# Fitting a minibinder to an archaeal DUF5615 protein

The surface covered by this binder lies mostly near the C-terminus of an archaeal DUF5615 domain-containing protein. Helical segments, a short strand and the terminal loop present a mixture of hydrophobic, amide and charged side chains. All structures and effects on binding described here come from computational prediction, and none from an experiment.

Target sequence: MGKDEFFSEVVLDEDVPIQIGYKLEGRDIEILSHESSASDKEVLSFAVESEAPLLTKDEDFRERNEEFEHFGILIDNQMHLRDWNLVADTIEKILENIPKEDLRDNVWRVSDYYGVF

Starting minibinder, 77 residues: NKVEKKIDNLVEKAKSLAQKYKKNKEIIKSFFKALVYQLKYKKAKEKGDKEKEKEFEKKAFDSLDFFFSLVKKAASQ

Structure prediction before any mutation:
Amino acid sequence: MGKDEFFSEVVLDEDVPIQIGYKLEGRDIEILSHESSASDKEVLSFAVESEAPLLTKDEDFRERNEEFEHFGILIDNQMHLRDWNLVADTIEKILENIPKEDLRDNVWRVSDYYGVF
Amino acid sequence: NKVEKKIDNLVEKAKSLAQKYKKNKEIIKSFFKALVYQLKYKKAKEKGDKEKEKEFEKKAFDSLDFFFSLVKKAASQ
């Protein structure tokens, strides 16, 4: 009945402020974290192994989109400049409204959707 | 490229209307559907996949037409 149609989990790159993670958990989004500093390939591989989208501040992940199949890359290089509730709200809406099959293998710039909700 | 610009312009207009009607779940859902097809269109065009480009061009315009029809209905209430 569509219960696995949308992601309710995300891998956070280590650059993502921990408070963003807390706010996402408050919205019933499971946070998966890599344990140590890692290359872009290692972080993306962890997200793929976890079958989850990746949230990162690093625009260099756009290049990784073409190198690997993945479950979606959410990029926000402005999150440190914003109300983190706004960031978390926007991520929640992206995950709620874009099915897994459409989110995967694409890069989504989160800041493009601020204020829509 | 005129088609891409037209889709981009319509999506920007749709984004503004989605913000105005943000409490309307049908309008918001249809806005995200249009975003998905805009992205798929651009991806197909970048890869040179002409068959997918044509498919997603049609889907992008169809989803935008549907979105605007929902907005028009909401505005008349």

Helix 2 of the binder runs across this surface. Its F32 rests against target K93, I94, N97, I98 and F117, while its L35, V36, L39 and K40 meet target residues including Y113, D102, N106 and W108. From helix 1, binder K15 and Q19 reach the target's terminal loop. Each mutant is compared with the working design, the highest-ranked sequence up to that point.

## The terminal loop and the target's asparagines

What happens when A18E and I28T are made together?

The mutant ranks lower. In the starting design, binder A18 grazes target V116 and binder I28 lies against target F117, but after the edits the binder cannot be placed reliably. Added charge and polarity may suit these hydrophobic neighbours poorly, though neither edit is tested alone. The starting design is retained.

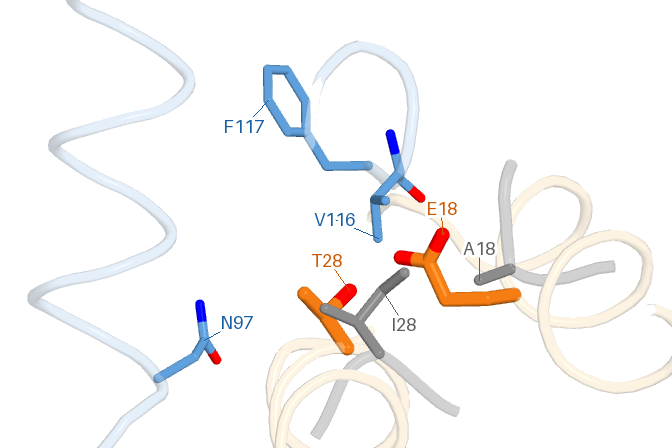
A18E and I28T near target N97, V116 and F117, with old side chains in gray, new ones in orange and target residues in blue. These views use one predicted model apiece and draw its polar contacts as dashes; the text follows the consensus of the predictions, so the two can differ.

How does the pair K29R and L39H fare?

The predicted effect is positive, and both edits enter the working design. Binder K29 hardly reaches target N97, whereas R29 lies against it and hydrogen bonds to both N97 and the backbone of target E96. Binder H39 keeps the leucine's contacts with target N106 and W108 and adds a hydrogen bond to N106. Meanwhile, binder K15 moves its hydrogen bond from the backbone of target D112 to that of Y114. Polar partners for the target's asparagines plausibly help, but the credit cannot be divided.

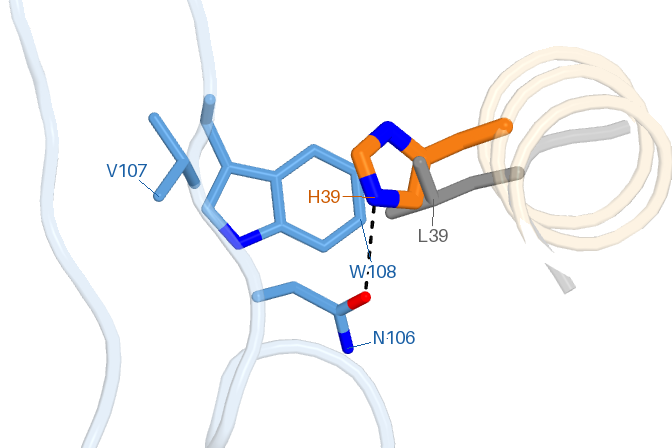
L39H beside target N106, V107 and W108.

What follows from combining Q19K with I28R?

This mutant is inferior by the score and is set aside. Binder Q19 touches target G115 and V116 and hydrogen bonds to the G115 backbone, while K19 only rests against G115. Position 28 makes marginal contact with either side chain, and binder K15 loses its bond to target Y114. A looser hold on the loop backbone may explain the decline.

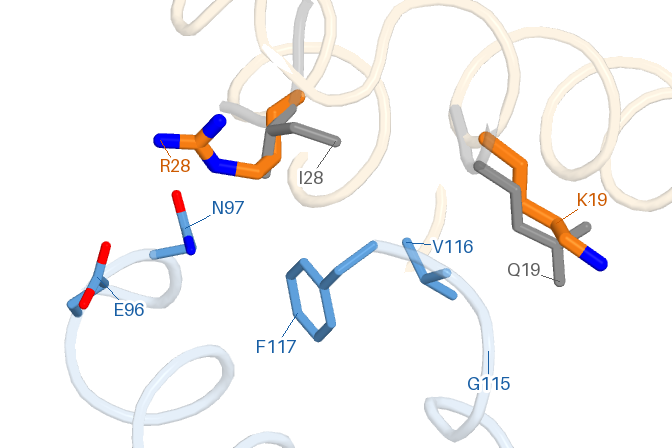
Q19K and I28R with target N97, G115, V116 and F117.

## Helix 2 along the target's helices and strand

What does K40Y do opposite target D102?

It is predicted to be beneficial and is carried forward. The lysine's salt bridge to target D102 gives way to a hydrogen bond from the tyrosine, which also lies against that aspartate. A broad, less flexible ring with a hydroxyl donor may fit here better than a mobile positive charge.

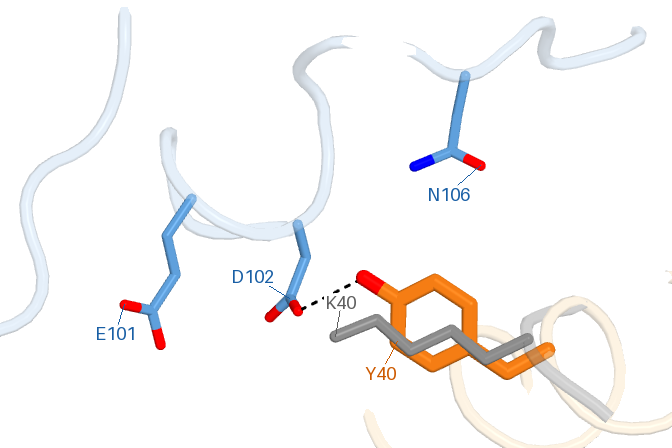
K40Y beside target E101, D102 and N106.

One helical turn along, what is the effect of K43N?

The edit is predicted to be neutral, so the working design keeps K43. The lysine hydrogen bonds to target N106, which the shorter asparagine only brushes. That bond seems to contribute little.

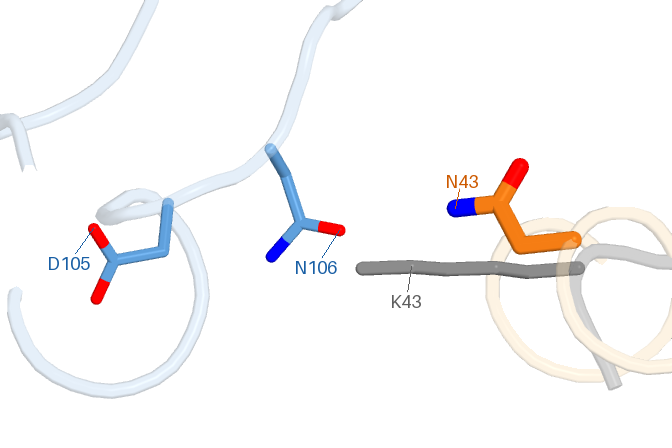
K43N near target D105 and N106.

How does K33Y change the ranking?

The mutant ranks far lower and is dropped. Binder K33 has no consistent partner on the target, while Y33 settles against target P99. The contacts do not explain the fall, but they show that an added contact need not be an improvement.

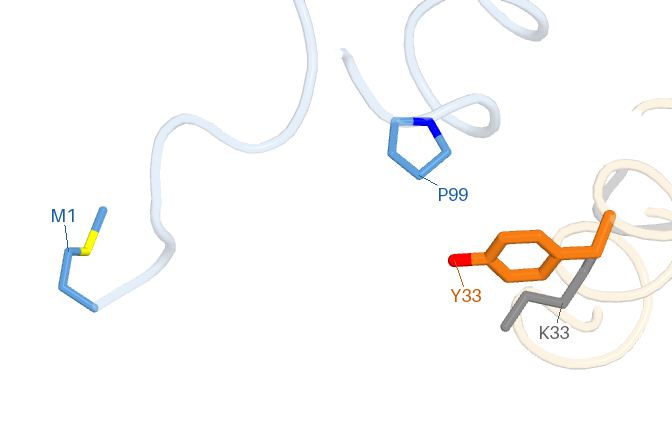
K33Y with target M1 and P99.

What comes of making F32R and L35F at once?

The predicted effect is strongly negative, and neither edit is kept. In the working design, binder F32 nestles among target K93, I94, N97, I98 and Y113, and binder L35 also meets Y113. The mutant has no dependable binding arrangement. A charge in this largely nonpolar patch is a plausible cause, although the larger ring at 35 could also interfere.

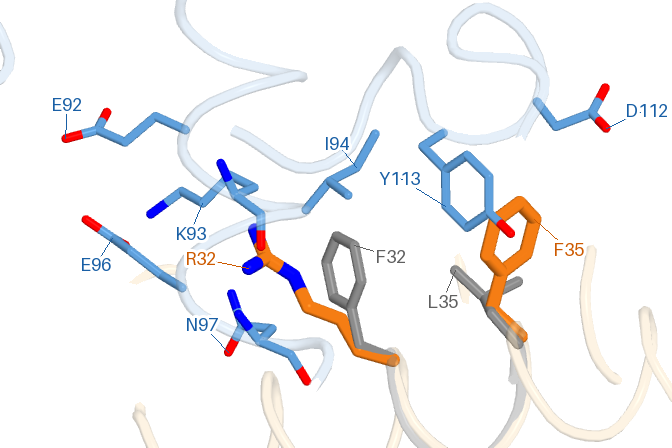
F32R and L35F overlaid on the working design's pose, near target K93, I94, N97 and Y113.

Where does a mutant carrying Q38R and K42R rank?

It ranks higher and becomes the working design. Neither original residue contacts the target consistently. Now binder R42 forms a salt bridge with target D112, and binder R38 just reaches the same aspartate. Arginine's long reach and broad charged tip suit a carboxylate, so the bridge is a likely contributor, though the edits are not separated.

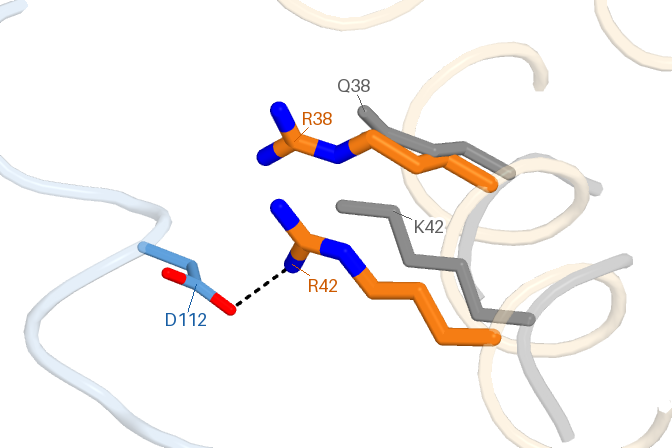
Q38R and K42R beside target D112.

How does the design respond to F32A with K47E?

The pair is predicted to be very harmful and is discarded. Binder A32 still touches target N97 and F117 but gives up the ring's contacts with K93, I94, I98 and Y113. Binder L35 gains target F117, while binder V36 loses target W108. K47E removes only a faint contact with target E66. Lost packing at 32 seems the likelier cause, although the charge reversal may matter too.

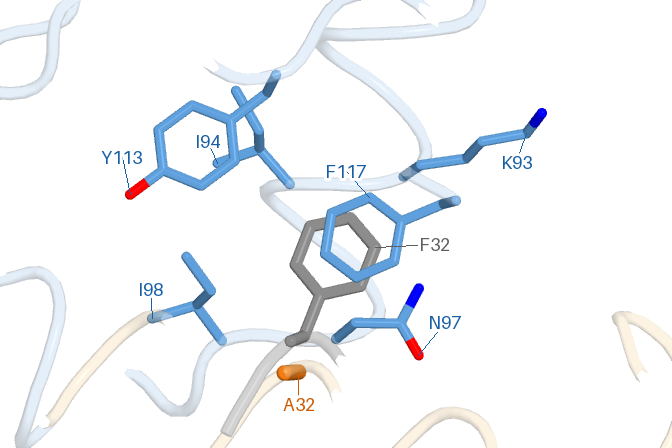
F32A among target K93, I94, N97, I98, Y113 and F117.

What is the result of F32Q together with R38I?

The mutant is far inferior by the score, leaving the working design unchanged. Its position on the target is too uncertain to assign contacts. Glutamine replaces the well-surrounded ring at 32 with a polar amide, and isoleucine removes a positive charge near target D112. Either could contribute.

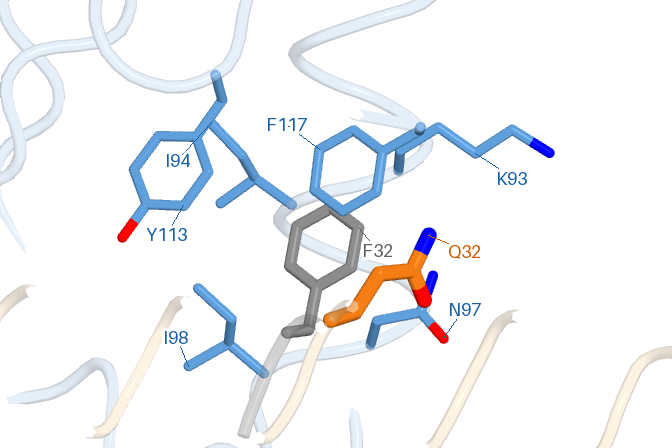
F32Q with target K93, I94, N97, I98, Y113 and F117.

## Both binder helices and the target's C-terminal region

What happens when Q19K is paired with K43N?

The combination is predicted to be helpful, and both edits are adopted. By this stage binder Q19 only skims target G115, V116 and F117, and K19 makes firmer contact with V116, plausibly through its hydrocarbon stem. Binder N43 gives up hydrogen bonds to target N106 and the D105 backbone.

K43N alone is neutral in an earlier design, which hints that K19 helps here. Yet Q19K ranks lower alongside I28R, in a design where Q19 has a hydrogen bond to lose. Its value may therefore depend on the surrounding sequence.

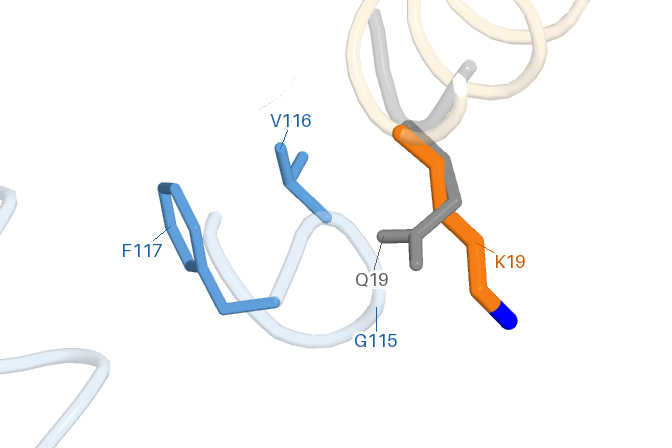
Q19K beside target G115, V116 and F117.

How do R29Y and F32Q perform together?

They rank far lower and are not kept. In the working design, binder R29 lies against target F6 and N97 and hydrogen bonds to N97, next to the patch covered by binder F32. No reliable complex emerges for the mutant. Both mutants containing F32Q fall steeply, which casts suspicion on that edit without isolating it.

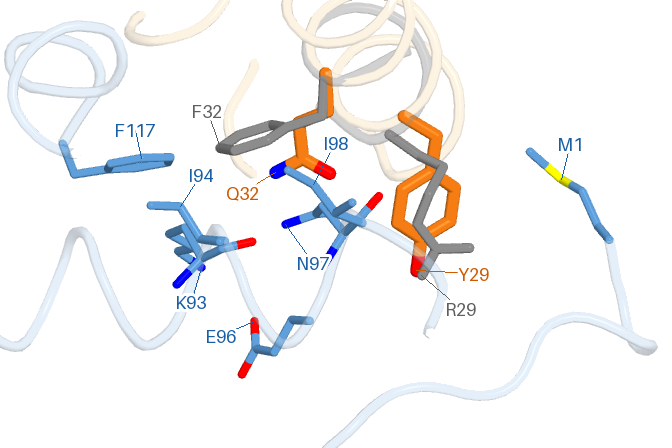
R29Y and F32Q overlaid on the working design's pose, near target K93, I94, E96, N97, I98 and F117.

What effect do R29M and L35Y have?

They are predicted to be strongly deleterious, and the working design stands. The binder's placement becomes uncertain even with F32 present. Methionine cannot reproduce the arginine's hydrogen bond to target N97, and tyrosine may be too bulky where leucine meets target Y113. Crowding would also fit the mutant containing L35F, but each aromatic substitution comes with another edit.

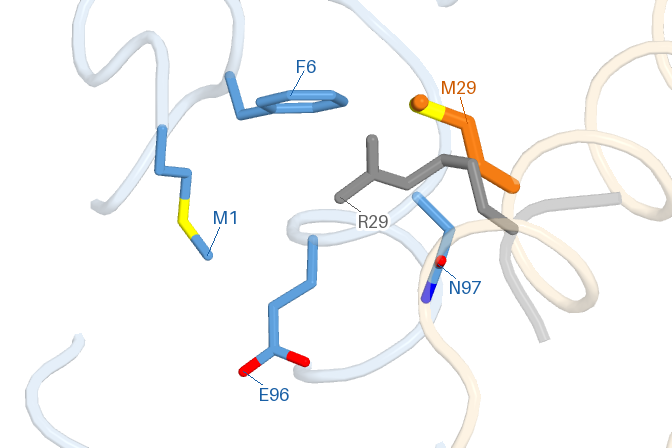
R29M near target M1, F6, E96 and N97.

How does K15T combined with F32I compare?

It is far inferior by the score and is set aside. Binder K15 ordinarily hydrogen bonds to the backbone of target Y114 and lies along G115 and V116, but the mutant yields no trustworthy contacts. Branched isoleucine may be a poor substitute for a flat ring despite being hydrophobic, though shortening residue 15 could share the blame.

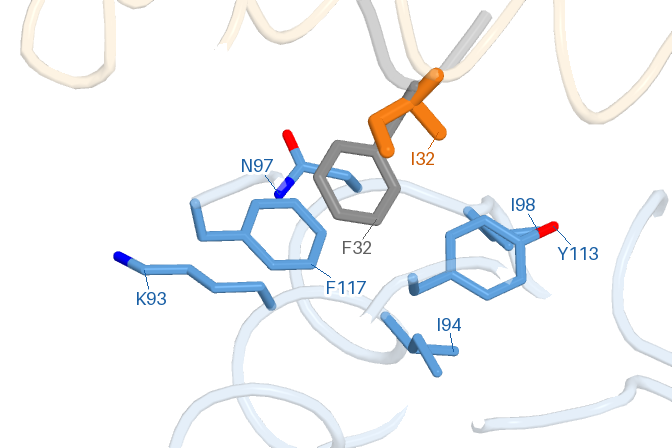
F32I among target K93, I94, N97, I98, Y113 and F117.

What does K15T do in the company of R38E?

The predicted effect is negative, so neither edit is retained. Binder T15 loses the bond to target Y114 and only grazes G115 and V116. Binder E38 finds no lasting target partner, and the salt bridge from binder R42 to target D112 disappears. Threonine may be too short, while glutamate may repel D112 or draw R42 away.

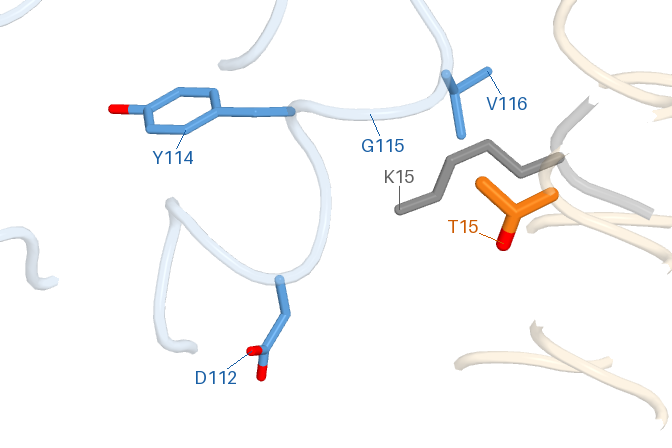
K15T with target D112, Y114, G115 and V116.

What is the outcome of A18M plus N43M?

The mutant ranks lower and is not adopted. Binder M18 rests against target F117, where alanine merely brushes V116. At 43, methionine touches target N106 as lightly as asparagine does. These contacts offer no clear reason for the decline.

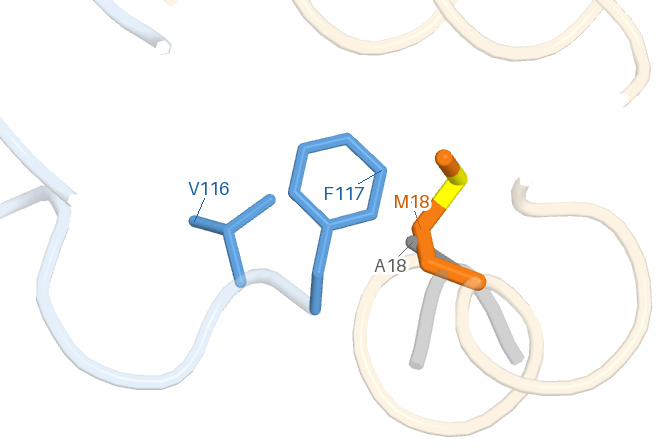
A18M beside target V116 and F117.

## The whole interface

The best design overall carries Q19K, K29R, Q38R, L39H, K40Y, K42R and K43N. It ranks far higher than the start, and its interface is predicted with confidence.

Final sequence: NKVEKKIDNLVEKAKSLAKKYKKNKEIIRSFFKALVYRHYYRNAKEKGDKEKEKEFEKKAFDSLDFFFSLVKKAASQ

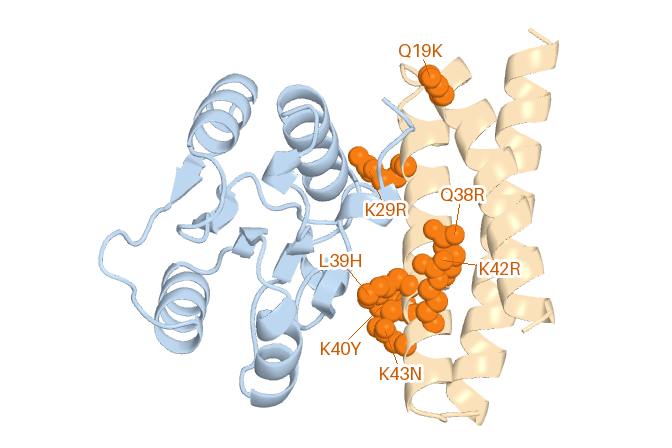
The final complex, with the target in pale blue, the binder in pale orange and side chains that differ from the start as orange spheres.

The predictions favor a hydrophobic centre on binder helix 2. Phenylalanine at 32 covers the target patch around I94, I98, Y113 and F117. Beside it, binder L35 meets target Y113, while binder F31 and V36, neither of them varied, contact target V116 and the surface around I98 and W108, respectively.

Around this centre, they favor matched polar side chains: arginine at 29 for target N97, histidine at 39 for target N106, tyrosine at 40 for target D102, and arginines at 38 and 42 near target D112, with R42 making the salt bridge. Lysines at binder 15 and, in the final context, 19 reach the target's terminal loop. Binder position 43 accepts lysine or asparagine.

The predictions argue most consistently against replacing binder F32, although every such mutant carries a second edit, and most directly against tyrosine at 33. On the evidence of paired edits, they also disfavor aromatic residues at 35, glutamate or methionine at 18, threonine or arginine at 28, threonine at 15, and replacing the arginines at 29 and 38.